Designing a minibinder against A-type ATP synthase subunit E

A phenylalanine on a target helix offers its broad ring to the binder, in a site that mixes nonpolar and charged side chains. The target is subunit E of the A-type ATP synthase from Thermoplasmata.

Target sequence: MSLDKLVAQIEEDANREIDRIIGEAKAEVEKKIKEAEKEAKKEGSLLLQRAEREFENLRRSELSRVQHEVRMDVLKKKEEIINECFSKAMERFRKLSGKEYVGFVKPLVEKSIKEVGKNCVILPSREEDKRLAKELGLSVSDEMVKATGGVVVKSKDGRVTIDNTFEGMLKRMESEIRERVGGLLFMEM

Starting binder, with 66 residues and two helices: MSRRSSSDDDNAREILVLRALLVMLQAMLEQFQRDDDDDDSDREFVASVRRLMRSVERELEELRRR

Predicted complex (target, then binder):
């Protein structure tokens, strides 16, 4: 083997080694770039997914708020109509007089006598109540009640009090009336 | 969404309130009639409530003719 051929062999081996080292370095750089790109896409996808979830939560919250406001407005309107119904009832009871008034109050007093006995005291709201109590043979208090109409009945010992005023009667029925009127308004709407 | 005059809205609301008042008066009748005791005071109260109901019904009918 000539010296020139040996030197050429050594240079060729060195060049192959240099090419191998550069090739491995390039492959490593490409691998790192691909890994970095993969991580960036993953991070971007997670960020987008989080943003979409946050927007969906905001949308649901806003819709729920609006639906609640509508429900509250409907409830407010129903309450206004029910209160007007009670006001109309009281206005009509206030206008009752004479036989019509006594026709409402007398039966209430007579039921109360069945509970507390004839030895009761009538607290009148009107002059008609005093006359009615006298006709029924009942004691009348000098104390008048503040009411649109009707009377308060007290037992002789003062332990039992029956509120037969129009206000008291409607208050005792208020829950049932609100339910039934609410049913009417719901069906009409 | 249709437009209504102020008078038409007031009339519709009054009709609704009077219908609610009839429901209220009917509840009063039923409360008094739930007792098994059927005496003269029960009949007098029922008659008085029914008389008021007829008055409200006439007023309701007049409003519906407008």

Nothing here is measured; every structure and outcome is a prediction. Each design is compared with the baseline, the best design so far.

1. Is there any binding benefit from A27I and E44V? Yes, a predicted one. On the binder's first helix, Ala27 touches only target Arg180, whereas Ile27 also reaches Met173, Glu176 and Ile177. On the second, Val44 settles against target Gly103 and Pro107, where Glu44 only grazes the surface. Binder Gln31 gains a hydrogen bond to target Glu176. Better nonpolar coverage probably helps, and both changes enter the baseline.

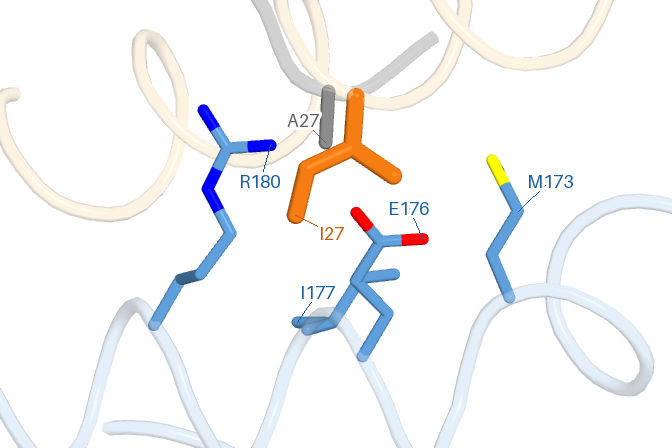
A27I beside target Met173, Glu176, Ile177 and Arg180, with the old side chain gray, the new one orange and target residues blue. Dashes in these pictures mark polar contacts in a single prediction; the description keeps to bonds found in a majority of the models.

2. Will the target be bound less tightly after E14W, L21F and M28F? Yes, far less tightly in the prediction, which finds no reliable placement for the binder. In the baseline's first helix, Glu14 pairs with target Lys88, Leu21 meets target Ala89 and Arg92, and Met28 meets target Phe93, Met169 and Met173. Rigid rings may crowd this face, but no single change can be blamed.

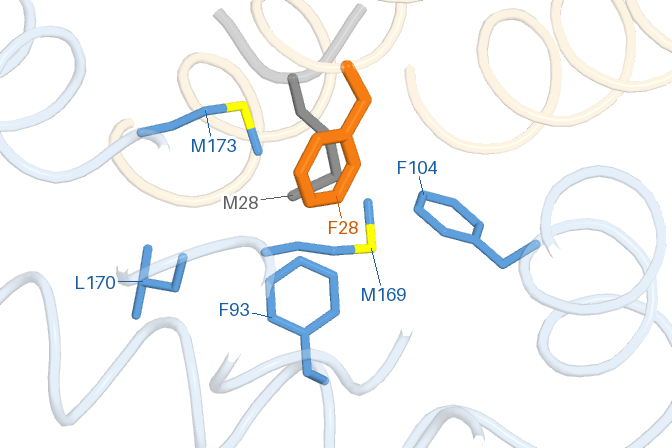
M28F among target Phe93, Phe104, Met169, Leu170 and Met173.

3. Is it correct to say that the design with R13Q and I27L outperforms the baseline? No, it is predicted to underperform badly. Binder Gln13 has a hydrogen bond to target Glu84 in place of a salt bridge. Binder Leu27 loses target Met173, and neighboring Met28 loses target Met169. Leucine matches isoleucine in size, so branching may matter, as may the missing charge.

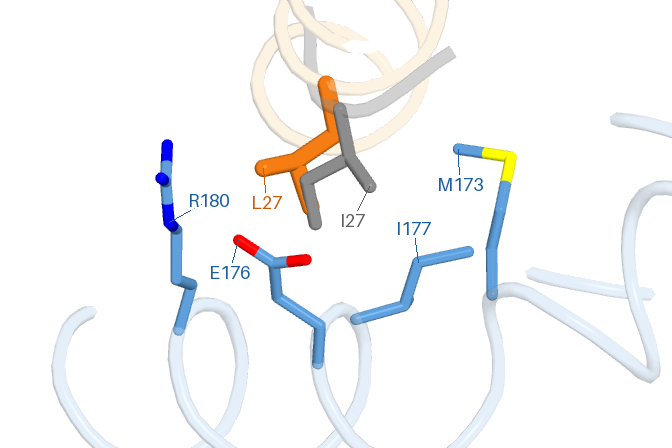
I27L beside target Met173, Glu176, Ile177 and Arg180.

4. Are Q31L and R34K predicted to strengthen or weaken binding? They are predicted to weaken it. Late in the first helix, binder Leu31 still touches target Met173 but cannot hydrogen-bond to Glu176, and binder Lys34 drops the arginine's salt bridge to that same glutamate. Binder Phe32 also loses its backbone hydrogen bond to target Lys111. Depriving the glutamate of polar partners is a likely cost.

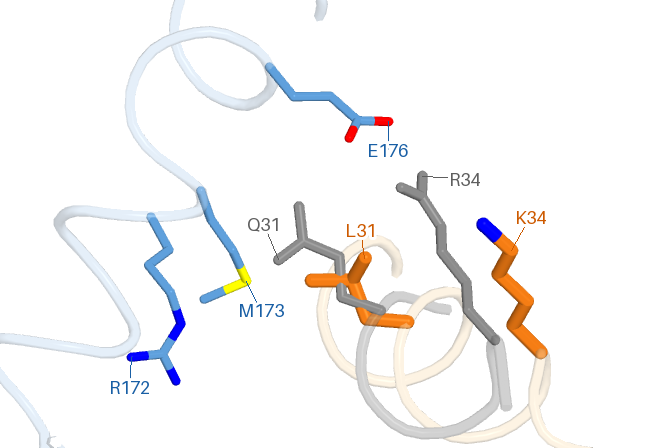
Q31L and R34K near target Arg172, Met173 and Glu176.

5. Does binding gain anything from R13S, F45L and E59F? No, they are a large predicted liability, and the modelled complex is too uncertain to read. In the baseline, binder Arg13 and Glu59 form salt bridges with target Glu84 and Arg92 respectively, while Phe45 on the second helix covers target Phe104, Pro107 and Leu108. Removing the charges and the ring together plausibly loosens both helices.

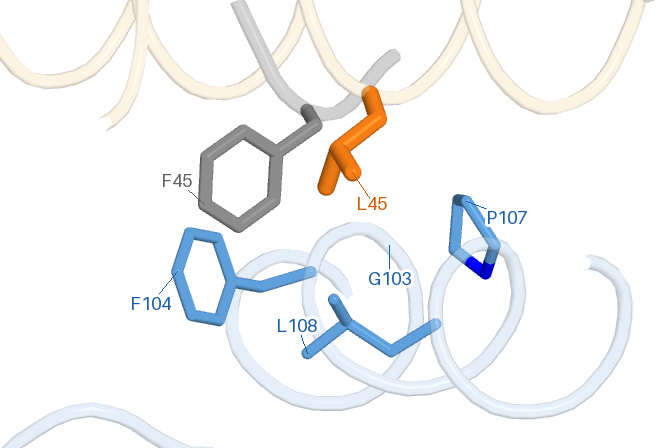
F45L near target Gly103, Phe104, Pro107 and Leu108.

6. Will binding be looser after R13Y and L16I? Yes, looser binding is predicted. Binder Tyr13 rests against target Glu84 without a charge to pair with it, and binder residue 16 shifts from target Leu185 and Glu188 to Ile81. Either change could weaken the hold of the early first helix.

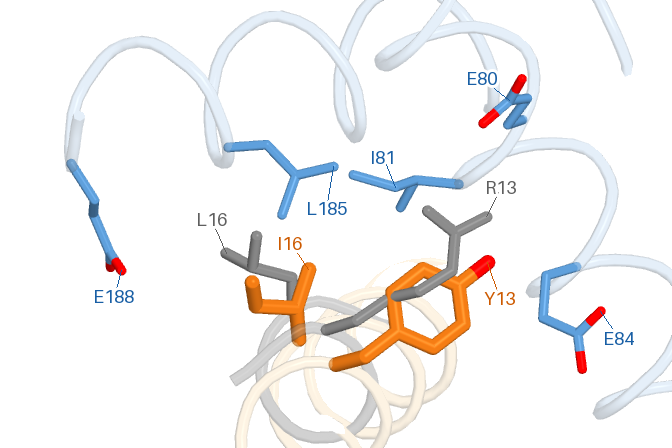
R13Y and L16I with target Ile81, Glu84, Leu185 and Glu188.

7. Does the design with F32E and L52F outperform the baseline? No, its computed binding is weaker. Binder Glu32 gains a salt bridge to target Lys111 but gives up a backbone hydrogen bond and the ring's contact with target Pro107 and Leu108. Binder Phe52 keeps the leucine's partners, while nearby Val56 loses target Arg92. The new charge pair apparently cannot repay these losses.

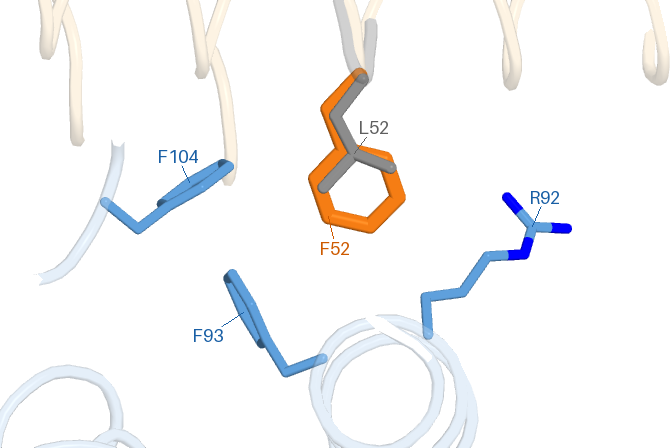
L52F beside target Arg92, Phe93 and Phe104.

8. Should M24Y and S55Y strengthen or weaken binding? They are predicted to weaken it greatly, leaving no dependable bound arrangement. Binder Met24 occupies a pocket of target Cys85, Phe86, Ala89, Leu170 and Ile177, whereas Ser55 on the second helix has no lasting contact. A bulky, polar-tipped tyrosine in that nonpolar pocket is the likelier cause, though it is not tested alone.

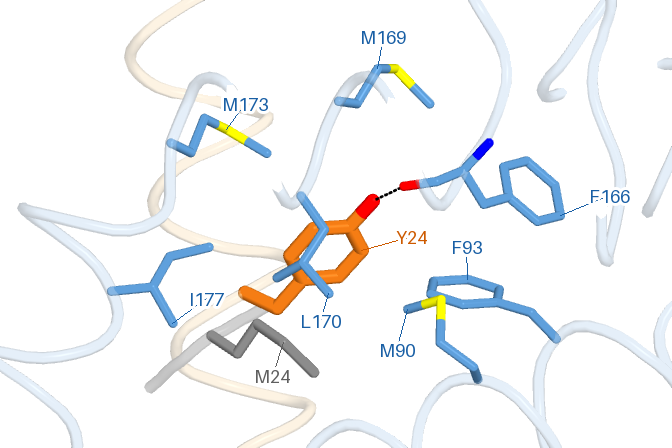
M24Y among target Met90, Phe93, Phe166, Leu170 and Ile177.

9. Is there any benefit from Q31N and D42T? Yes, predicted binding improves, and both join the baseline. The shorter amide of binder Asn31 still touches target Met173 and hydrogen-bonds to Glu176. On the second helix, Thr42 gives up a salt bridge to target Lys111, and Ser41 loses some contact with target Glu110. These contacts do not explain the gain.

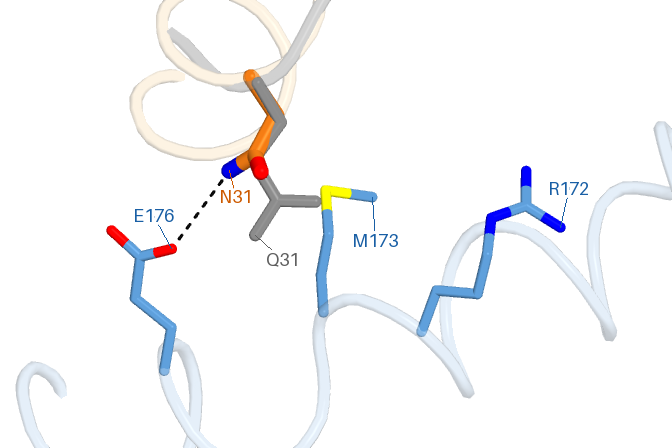
Q31N near target Arg172, Met173 and Glu176.

10. Will the target be held less tightly after V17N and S41T? No, about equally tightly by prediction, so the baseline stays. Binder Asn17 remains against target Lys88 and now hydrogen-bonds to Glu84, while binder Thr41 mimics serine at target Pro107 and Glu110. Binder Glu14 loses its salt bridge, but binder Leu25 reaches target Phe93, so gains and losses may cancel.

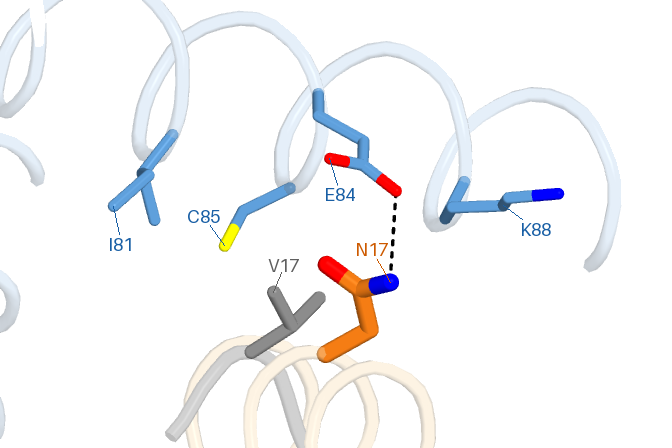
V17N beside target Ile81, Glu84, Cys85 and Lys88.

11. Can we say that the design with A12R, R19K and M24L outperforms the baseline? Yes, it does in predicted binding, and all three changes carry forward. Binder Arg12 hydrogen-bonds to the backbone of target Glu188, where alanine has no steady partner. Binder Lys19 keeps the salt bridge to that glutamate but loses target Leu184, and binder Leu24 fills the methionine's pocket. The added bond or leucine's lower flexibility could account for the gain.

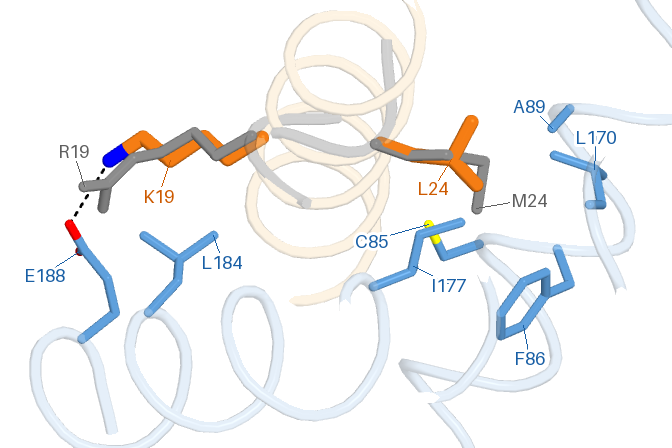
M24L and R19K with target Cys85, Phe86, Ala89, Leu170, Ile177, Leu184 and Glu188.

12. Do D8A, Q33R and D35G strengthen or weaken binding? Neither; predicted binding is about the same, and they are not kept. Binder positions 8 and 33 have no stable target contact before or after. In the binder's loop, Gly35 loses the aspartate's salt bridge to target Lys111, and Asp37 loses its bridge to target Lys114. Water may screen such pairs, making them cheap to lose.

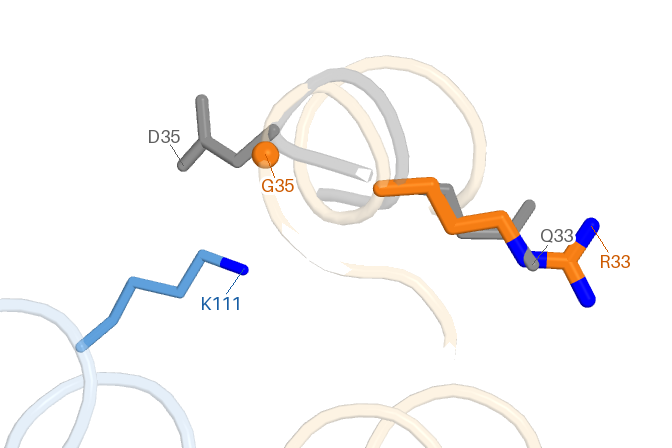
D35G and Q33R with target Lys111.

13. Does any benefit come from V17Y, R34G and L52A? None; they are a large predicted liability. Binder Tyr17 adds contact with target Cys85, but binder Gly34 loses the salt bridge to target Glu176, and binder Glu14 its bridge to target Lys88. Binder Ala52 only brushes target Phe104, where leucine spans Arg92, Phe93 and Phe104. A nonpolar gap and broken charge pairs probably both contribute.

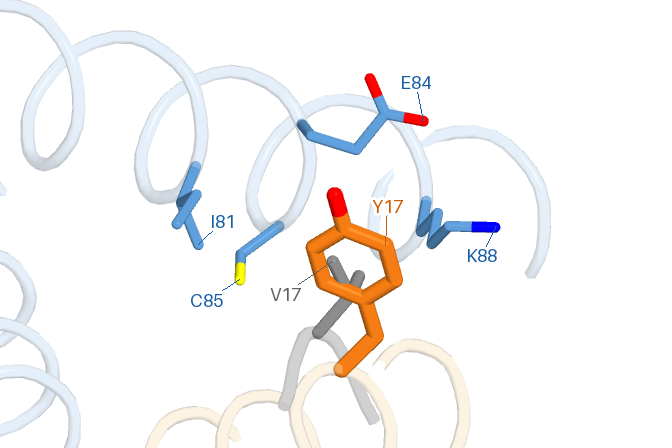
V17Y beside target Ile81, Glu84, Cys85 and Lys88.

14. Will binding be less tight after R3S and S48H? No, it is expected to be about equally tight, and the baseline stands. Binder position 3 has no steady contact either way. On the second helix, His48 stays against target Gly103 and Phe104 and reaches Glu100, perhaps offsetting the loss of serine's hydrogen bond to the glycine's backbone.

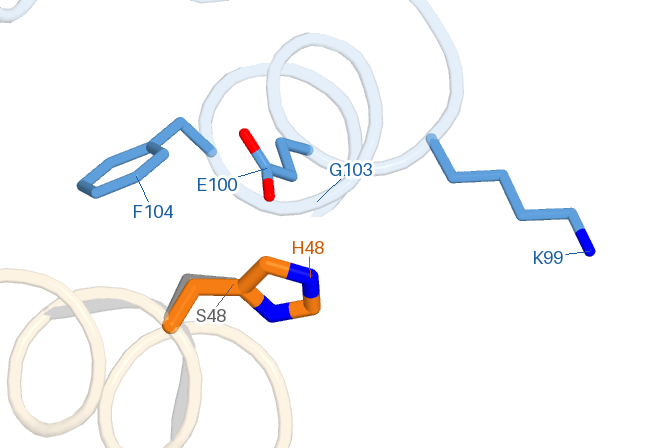
S48H near target Lys99, Glu100, Gly103 and Phe104.

15. Does the design with S41A and R58A bind better than the baseline? No, it is predicted to be on par and is set aside. Binder Ala41 still touches target Pro107 and Glu110 without the hydrogen bond to the latter, suggesting that this bond adds little. Binder position 58 has no lasting partner in either design.

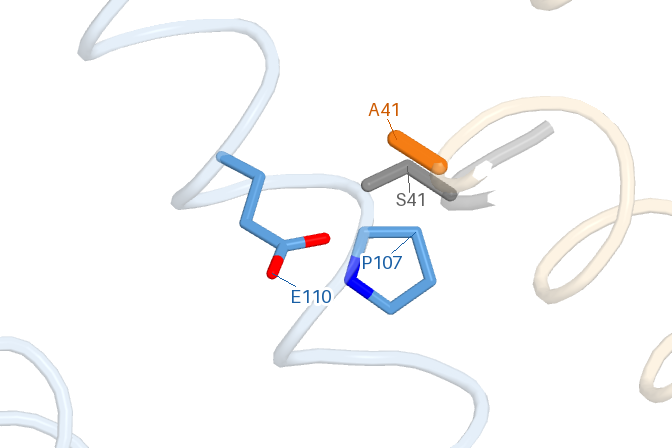
S41A beside target Pro107 and Glu110.

16. Do S41A and S48H together strengthen or weaken binding? Neither; the prediction hardly moves, so the baseline remains. The binder gives up hydrogen bonds to target Glu110 and Gly103 but keeps touching both residues and adds target Glu100. Covering this target helix seems to matter more than either serine hydroxyl.

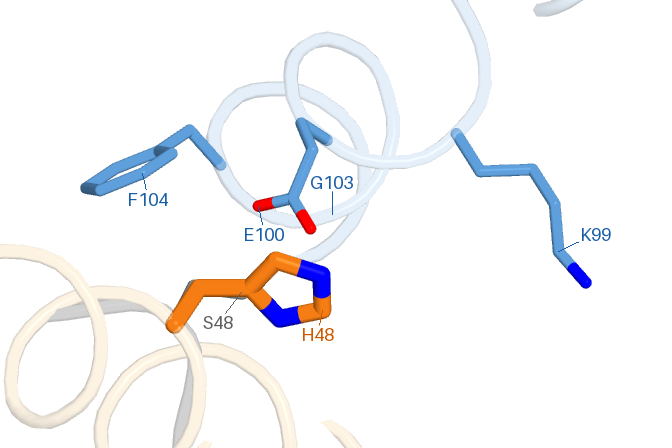
S48H with target Lys99, Glu100, Gly103 and Phe104.

17. Is there a binding benefit from V17Y, I27T and F32L? None; predicted binding falls sharply. Binder Thr27 loses target Met173 and Arg180, and binder Leu32 lacks the ring's hold on target Pro107, Leu108 and Lys111. Binder Tyr17 reaches target Ile81, but binder Arg13 loses its salt bridge to target Glu84. Reduced nonpolar coverage is a plausible cause, though the tyrosine may contribute.

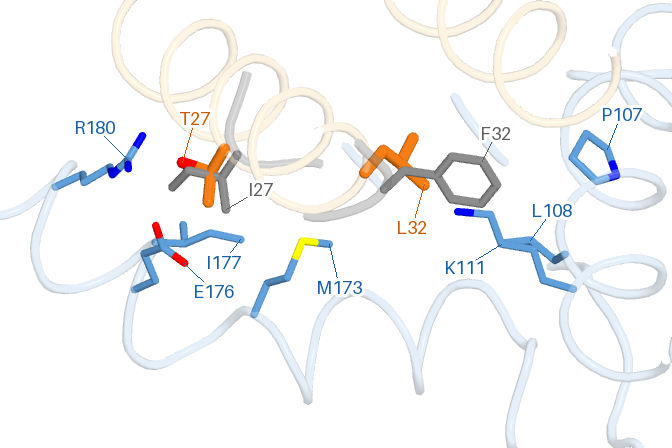
I27T and F32L with target Pro107, Leu108, Lys111, Met173, Glu176, Ile177 and Arg180.

The best overall is design 11, which carries A12R, R19K, M24L, A27I, Q31N, D42T and E44V. It is predicted to bind far better than the start, with a confidently modelled interface.

Final sequence: MSRRSSSDDDNRREILVLKALLVLLQIMLENFQRDDDDDDSTRVFVASVRRLMRSVERELEELRRR

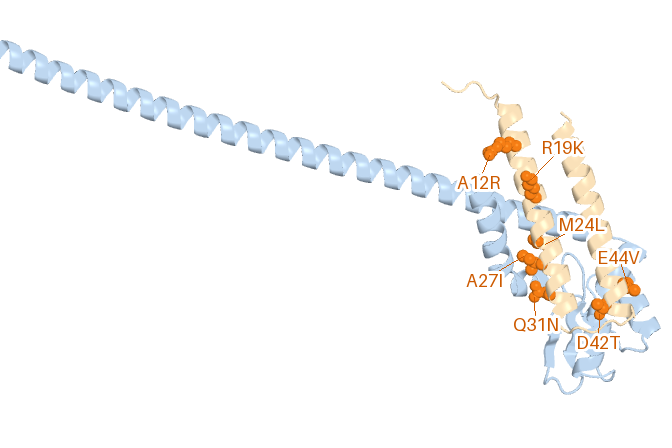
The final complex, with the target pale blue, the binder pale orange and side chains that differ from the start as orange spheres.

What does this target want? Since changes come in groups, advice on single positions is inference. The predictions favor a nonpolar, nonaromatic middle on the binder's first helix: Leu21, Leu24 in the pocket by target Phe86, and Ile27 and Met28 against target Met173. They favor rings at binder positions 32 and 45 over target Pro107 and Leu108, with binder Val44 alongside and Leu52 against target Phe93 and Phe104.

Around this core, they favor positive binder residues facing target glutamates: Arg13 at Glu84, Arg34 at Glu176, and Arg12 and Lys19 at Glu188. An amide suits binder position 31, while positions 35, 41 and 48 appear tolerant. They disfavor designs that put rings in the middle of the first helix, shrink the main nonpolar side chains, or strip target Glu84 and Glu176 of their charged partners.